The target is the chi subunit of DNA polymerase III from Gammaproteobacteria.

Target sequence: MTQIDFYILQEKGNALLGRFACRLVDKAWQRGLRCHINVETQEQAAQIDDMLWTFRDISFLPHATSDAAPQEAQRLAAIIGIGTEPAVDAEVLINLRPDVPDFFSRFERVAELVSNEEQKRAAGRDRFRFYRDRGYPLESHNIR

Starting minibinder sequence: MSKKEKEREKQKKKLESYKKRVKEYIKVLKKGYKELKEEYAKKTSGLSKKEYKKKEKKYKRQIEGHKTALKILKNKLKKFQ

Structure prediction before any mutation:
């Protein structure tokens, strides 16, 4: 059954959100897991793509956007998509969108990222209720 | 040079920088993998067979992942020819 983890950032800004997403990808990759990063806009996708290239000083997280061929995608640490269902299986969904994607249950784990802005927190509470009302295992973490 | 041409050239240089860094990292990974195999074969690594296989699998996965990322970068750079 899919495990849901909410990460509630205390600071504002898409840059901090993107850096936290990269830390989650790195952690998952070290455990042999692959991530799908679900974002709102092409601009957000490009920012995270650049962060994944520069995240570590001496190593990188191998990744692509959703246009990678399925054979290639399965060998990468992360694929970045703009609300689209992934073409290949991955173990971890990292959601930066305000809505729960229809495909969330295909993943072993979902990381719900919530920035410290009123609209984003409200959308986060709606996503939390969605999972709670359906009986998913649910945890919440405040990230200072 | 127009703003569009300057932005395109900046993006090309950025991708070329990423390609160079990934190629160098693949060399680092291949060297580390070679050293792991040699130390295990000589019985100087201190690793059990299970521990060795876990590290070997991690090296192979990392190398294949970065080779794939490099291929994707090379294909993107062809669009700037």
């Amino acid at each position: 059954m899919t495990q849901i983890d909410f990460y509630i950032l205390q600071e504002k800004g898409n840059a901090l959100l993107g850096r936290f997403a990269c830390r989650l990808v790195d952690k998952a990759w070290q455990r042999g897991l692959r991530c799908h990063i679900n974002v709102e806009t092409q601009e957000q996708a490009a920012q995270i793509d650049d962060m994944l290239w520069t995240f570590r000083d001496i190593s990188f997280l191998p990744h692509a956007t959703s246009d990678a061929a399925p054979q290639e995608a399965q060998r990468l640490a992360a694929i970045i998509g703009i609300g689209t269902e992934p073409a290949v299986d991955a173990e971890v969904l990292i959601n930066l969108r305000p809505d729960v994607p229809d495909f969330f249950s295909r993943f072993e784990r979902v990381a719900e990222l919530v920035s410290n802005e009123e609209q984003k927190r409200a959308a986060g509470r709606d996503r939390f209720r969605f999972y709670r009302d359906r009986g998913y295992p649910l945890e919440s973490h405040n990230i200072r | 040079m127009s703003k569009k041409e300057k932005e395109r050239e900046k993006q090309k240089k950025k991708l070329e920088s990423y390609k160079k860094r990934v190629k160098e990292y693949i060399k680092v990974l291949k060297k580390g993998y070679k050293e792991l195999k040699e130390e295990y074969a000589k019985k100087t690594s201190g690793l059990s067979k299970k521990e060795y296989k876990k590290k070997e699998k991690k090296y192979k996965r990392q190398i294949e992942g970065h080779k794939t990322a490099l291929k994707i970068l090379k294909n993107k750079l062809k669009k700037f020819q």

All structures and outcomes here are computed from models of the binding interface, not measured.

The first step makes the replacement R61A in the binder's second helix, and predicted binding is reduced. The arginine hydrogen-bonds to the backbone of target W29 and lies against W29 and G32, whereas alanine only grazes W29. Binder R21 and K58 pick up hydrogen bonds to the target backbone, but these apparently do not make up for the loss. The starting design remains the current lead.

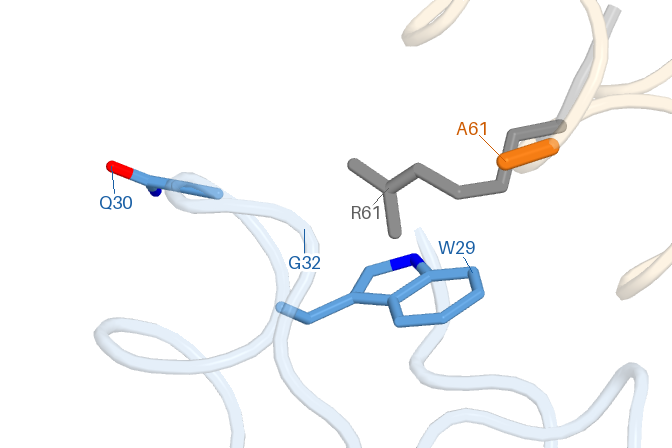
R61A beside target W29, Q30 and G32, with the old side chain in gray, the new one in orange and target residues in blue. Here and below, any dashes link polar atoms that lie close in one sampled model; some don't hold up in repeat predictions, and the text doesn't count them.

R61E, at the same position, is strongly disfavored by the calculation. The binder can no longer be placed reliably, so the glutamate's contacts are unknown. Since it fares worse than alanine, a negative charge near the backbone of target W29 probably carries a cost beyond losing the arginine. R61 stays.

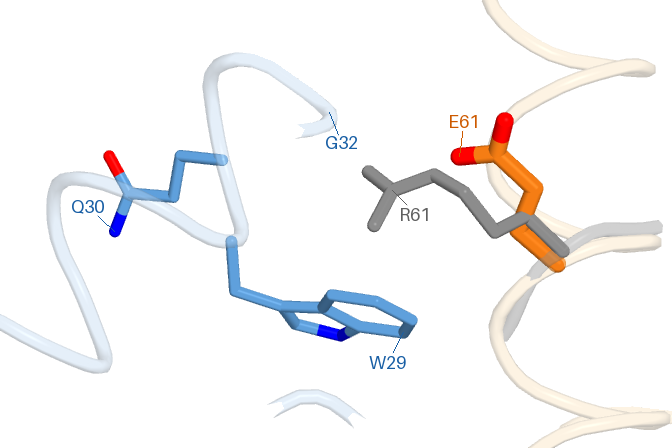
R61E, shown with target W29, Q30 and G32.

With Y25F in the binder's first helix, predicted binding is essentially unchanged. Either ring rests against target I58, S59 and F60, suggesting that the tyrosine hydroxyl adds little on this loop. The current lead keeps Y25.

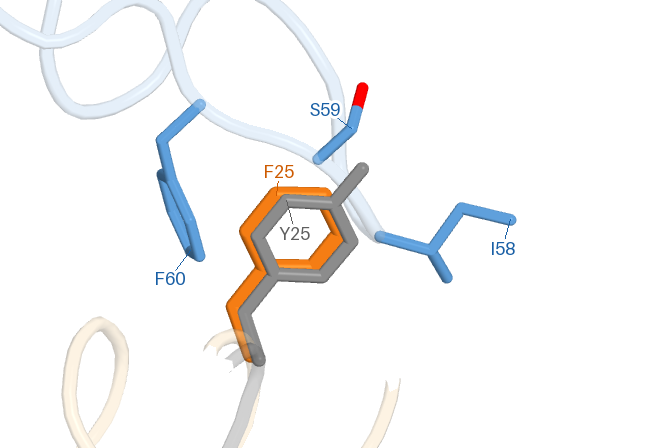
Y25F next to target I58, S59 and F60.

The pair G65D/I72K is predicted to be severely damaging. In the current lead, binder G65 lightly brushes target P62, R75 and L76, while binder I72 leans on target E72. The variant has no dependable modelled position. Aspartate may crowd the space that glycine leaves open, or lysine may be a poor substitute for a branched nonpolar side chain, but the effects cannot be separated. Neither replacement is kept.

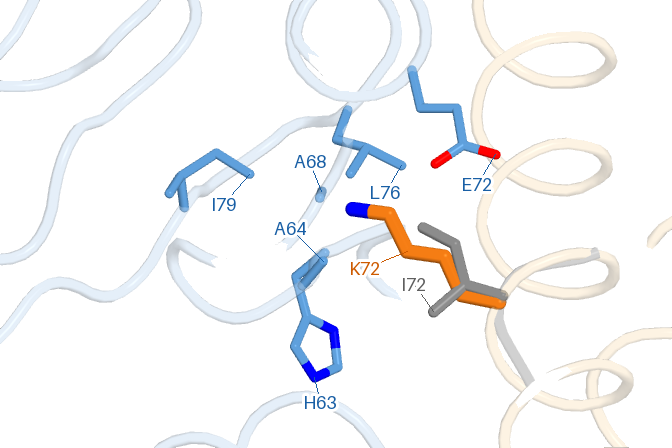
I72K, with the variant laid onto the earlier design's pose, near target H63, A64, A68, E72 and L76.

For K14G/R61E/K71R, the predicted effect is strongly negative. The original binder residues supply a salt bridge from K14 to target D50, a hydrogen bond from R61 to the backbone of target W29, and a salt bridge from K71 to target E72. The variant's placement is too uncertain to say what replaces them. R61E alone has a similar outcome, so the step says little about its companions, and all are discarded.

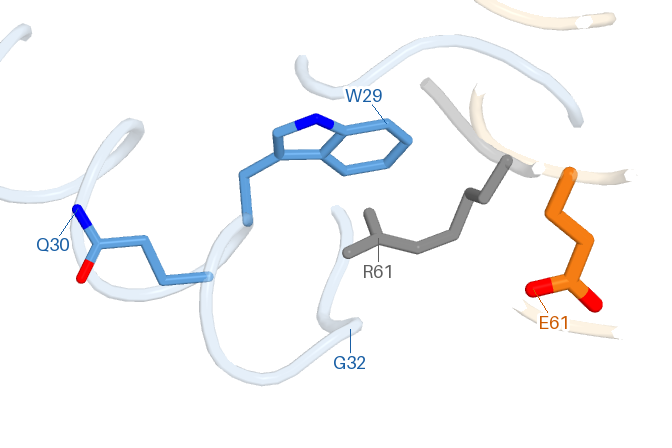
The R61E replacement from K14G/R61E/K71R, with target W29, Q30 and G32.

Y25T/K58Y/R61I is predicted to impair binding. Binder T25 still meets target S59 and F60 and hydrogen-bonds to the backbone of I58. Binder Y58, however, gives up the lysine's hydrogen bond to target Q30, and binder I61 touches target W29 without bonding to its backbone. Elsewhere, binder Y18 leaves target T54, and binder R21 trades target F60 for the backbone of R56. The lost hydrogen bonds are a plausible cause, though no replacement is isolated. The current lead stands.

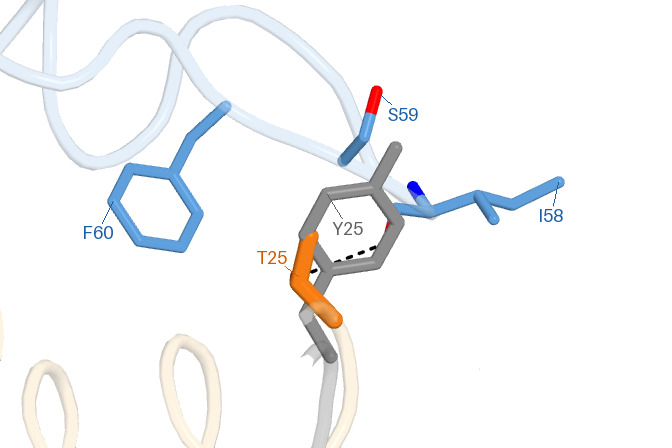
Y25T alongside target I58, S59 and F60.

R21K is predicted to be tolerated, with no real gain or loss. Lysine lies against target F60 much as arginine does, probably because both have a long aliphatic stem. Binder Y18 loses its contact with target T54 at no evident cost. R21 is retained.

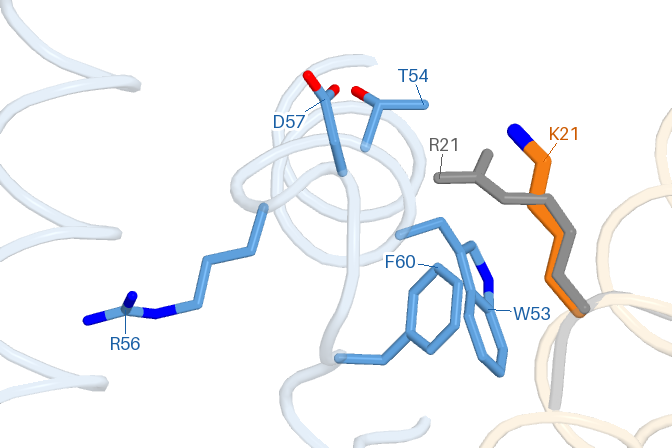
R21K among target W53, T54, R56, D57 and F60.

The next step is N75R, and predicted binding is improved. The asparagine has no consistent contact with the target, while the longer arginine reaches the backbone of target D67 with a hydrogen bond and forms a salt bridge with target E72. Reach and positive charge appear to bring an idle position into use against this acidic patch. The variant becomes the current lead.

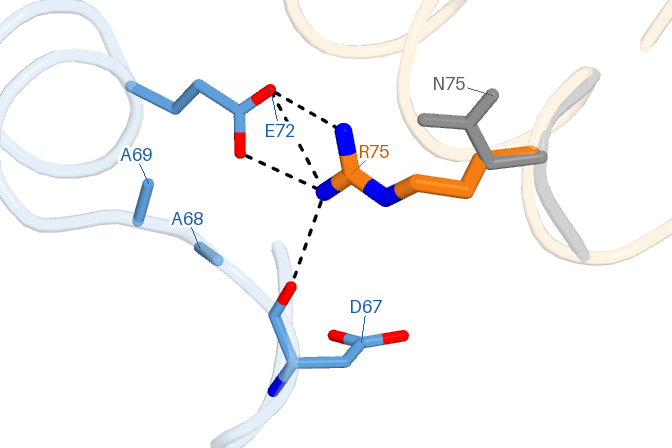
Binder N75R with target D67, A68, A69 and E72.

Y18R leaves predicted binding about where it is. In the current lead, the tyrosine hydrogen-bonds to target D50 and rests on W53 and T54. Arginine keeps the W53 contact and forms salt bridges with target D49 and D50, but the T54 contact goes, and binder K14 no longer nestles against target D50. Gains and losses seem to cancel, and the replacement is not adopted at this step.

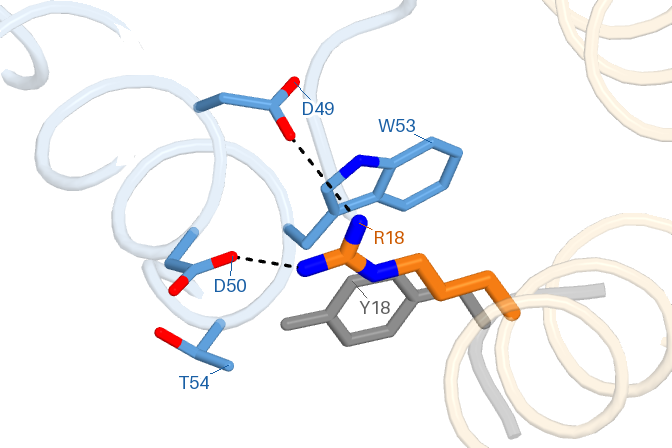
Y18R facing target D49, D50, W53 and T54.

The predicted effect of E64V is neutral. The glutamate both lies along target R75 and forms a salt bridge with it. Valine keeps only the packing, while binder T68 also comes into contact with that arginine. Nonpolar contact may be making up for the lost charge pair. The current lead is left as it is.

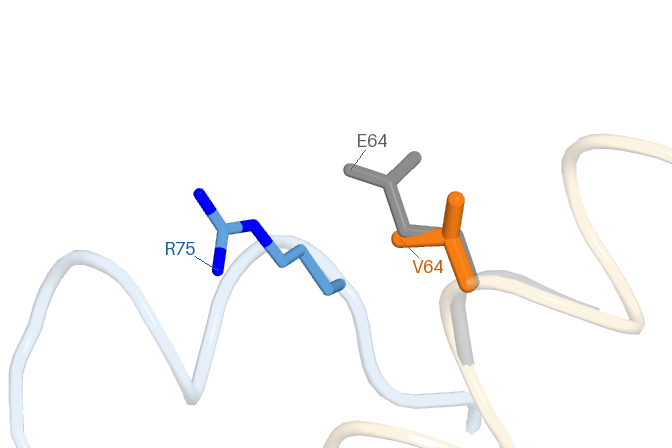
E64V beside target R75.

Y18F/A69T/K76R is disfavored by the calculation. Binder F18 stays against target W53 and T54 but cannot hydrogen-bond to D50, and binder T69 meets target W53 where alanine meets P62. Binder R76 gains salt bridges with target D49 and D67, as does binder K71 with target E72, so added charge pairs do not guarantee a better prediction. The missing hydroxyl at position 18 or the new one in nonpolar surroundings at 69 could be responsible. The set is dropped.

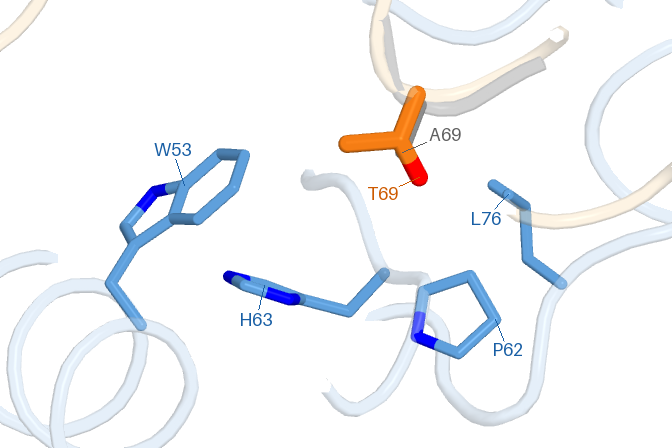
Binder A69T amid target W53, P62, H63 and L76.

With Y18E, predicted binding is sharply reduced. The glutamate touches target W53 and hydrogen-bonds to it, but brings a negative charge close to target D49 and D50. Repulsion is the likely explanation, since neutral tyrosine and positive arginine are both accommodated here. New links from binder K14 to target D49 and from binder K76 to target T65 do not rescue the variant, and it is set aside.

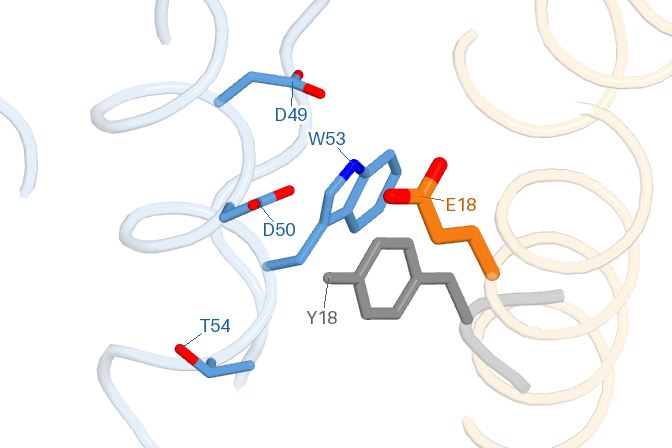
Y18E near target D49, D50, W53 and T54.

The combination E64V/H66T is predicted to be advantageous. Binder V64 again sits against target R75. Binder H66 hydrogen-bonds to the backbone of target F60 and contacts F60 and P62, while the smaller threonine keeps only the packing against F60. Around it, binder V22 and A69 gain contact with target F60 as binder R21 loses it, and binder T68 meets target R75. Because E64V alone is neutral, the gain probably depends on H66T, alone or together with the valine. A smaller side chain may let both helices settle around the target's phenylalanine. Both replacements enter the current lead.

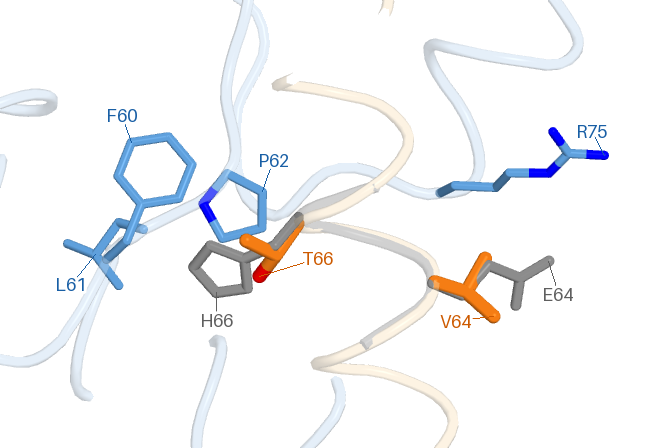
H66T and E64V with target F60, L61, P62 and R75.

Q62W/I72K is predicted to impair binding greatly. Beforehand, binder Q62 only skims target W29, and binder I72 fits against target A68 and E72. Afterwards, the model finds no trustworthy arrangement of the complex. I72K also appears in G65D/I72K, with the same result, which casts suspicion on the lysine, although the bulky tryptophan could be harmful by itself. Neither is carried forward.

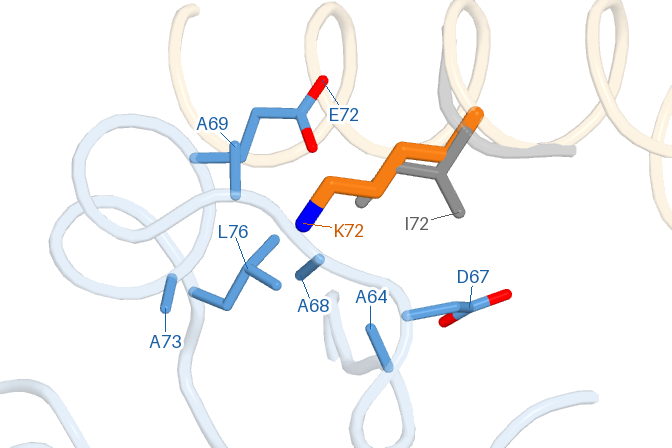
I72K, with the variant superimposed on the earlier design's pose, near target D67, A68, E72 and L76.

The calculation heavily disfavors R61F/L73E. Binder F61 still covers target W29 and G32 but has no side-chain donor for the backbone hydrogen bond. Binder E73 remains against target W53, putting a carboxylate where leucine offers a nonpolar surface. Contacts from binder Y25 to target I58 and from binder I72 to target A68 also disappear. The lost bond and the cost of partly burying a charge may both contribute. The current lead keeps R61 and L73.

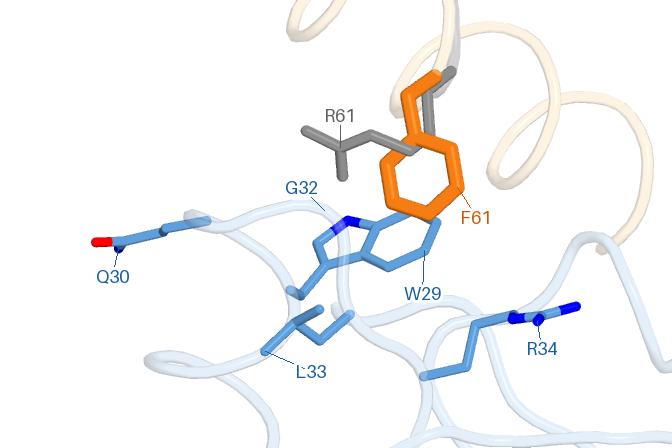
R61F next to target W29, Q30, G32, L33 and R34.

For Y18R/Y25I/A69V, the predicted effect is positive. Binder R18 forms salt bridges with target D49 and D50 while staying against W53. Binder I25 touches only target F60, a narrower footprint than the tyrosine's, and binder V69 adds target W53 to the alanine's contacts with F60 and P62. Binder Q62 now hydrogen-bonds to target W29 and the backbone of F60, although binder K14, V22 and R61 lose packing against target D50, F60 and G32, respectively.

Y18R alone is neutral in an earlier background, so a better fit of the branched side chains around the target's aromatic rings is a reasonable inference, but no single replacement can be credited. The whole set passes into the current lead.

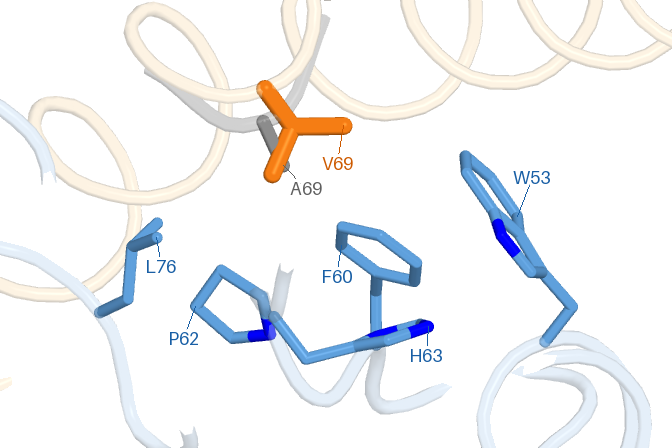
Binder A69V among target W53, F60, P62, H63 and L76.

T68V makes no appreciable difference to predicted binding. Valine, similar in shape to threonine, keeps the contacts with target E72 and L76 and adds target R75. Meanwhile, binder R21 loses its hydrogen bond to the backbone of target D57, and binder I72 draws away from target E72. Shape seems to matter more than the hydroxyl here. T68 stays.

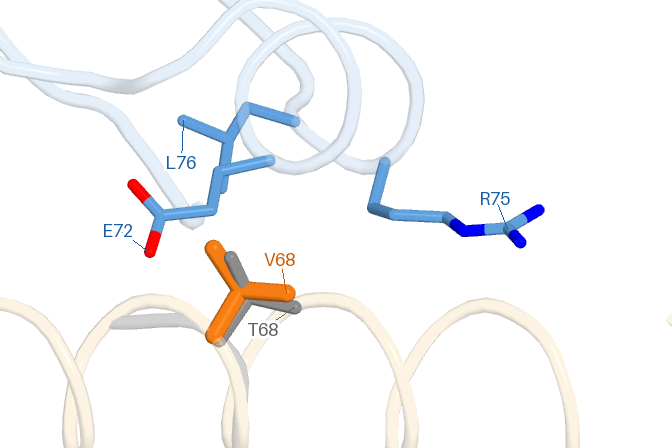
T68V beside target E72, R75 and L76.

V69E/R75Y is predicted to be damaging. Binder E69 still touches target W53 and F60 and hydrogen-bonds to the backbone of H63, but it loses P62 and places a charge among nonpolar rings. Binder Y75 makes no lasting contact, giving up the arginine's bonds to target D67 and E72. The salt bridge from binder K76 to target D67 is among the other losses. Either replacement could explain the decline, and neither is kept.

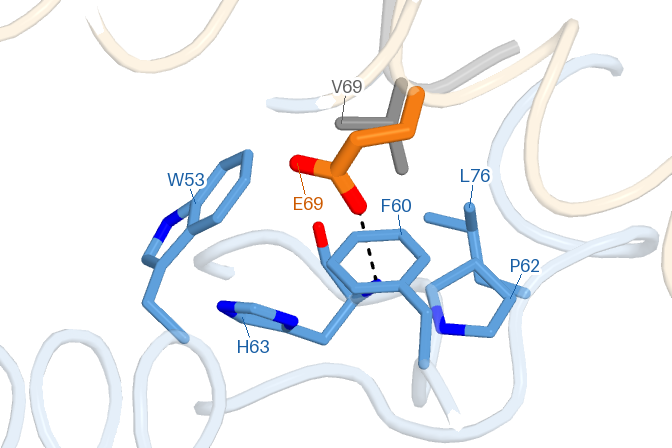
V69E with target W53, F60, P62, H63 and L76.

The best design overall carries Y18R/Y25I/E64V/H66T/A69V/N75R. Its predicted binding is much improved over the start, and its interface is modelled with confidence.

Final sequence: MSKKEKEREKQKKKLESRKKRVKEIIKVLKKGYKELKEEYAKKTSGLSKKEYKKKEKKYKRQIVGTKTVLKILKRKLKKFQ

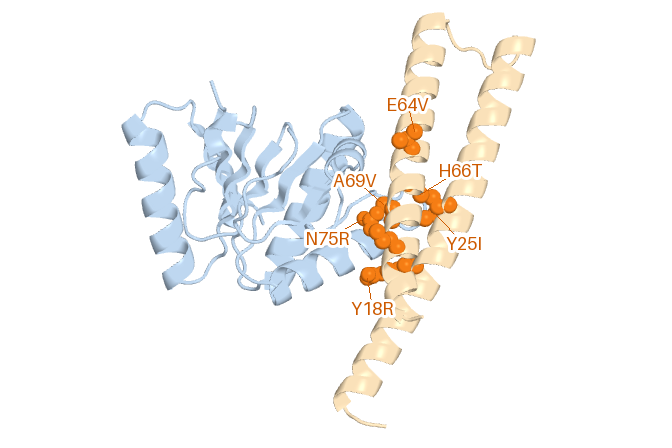
The whole final complex, with the target in pale blue, the binder in pale orange and side chains that differ from the start as orange spheres.

Against this target, the predictions favor a core of compact, mostly nonpolar side chains over target W53, F60 and P62. Binder V22 and L73 meet the tryptophan, binder I25 and T66 meet the phenylalanine, and binder V69 spans the patch. Beside this core, binder V64, T68 and I72 rest on the surface formed by target A68, E72, R75 and L76. There is some latitude here, since binder position 64 accepts glutamate or valine, and 68 accepts threonine or valine.

Around the core, the predictions favor long, positively charged side chains that reach acidic groups or exposed backbone. Binder K14 and R18 face the patch of target D49 and D50, though tyrosine does about as well at 18. Binder R75 and K76 engage the region of target D67 and E72, with arginine at 75 giving the clearest gain from a single replacement. Binder R21 bonds to the backbone of target W53, R56 and D57. Binder R61 and Q62 hydrogen-bond to target W29, and every variant lacking R61 fares worse.

The predictions argue most directly against an acidic residue at binder position 18 or 61, and against shortening R61 to alanine. With less certainty, because the evidence comes from combined replacements, they also disfavor tryptophan at binder position 62, aspartate at 65, threonine or glutamate at 69, lysine at 72, glutamate at 73 and tyrosine at 75.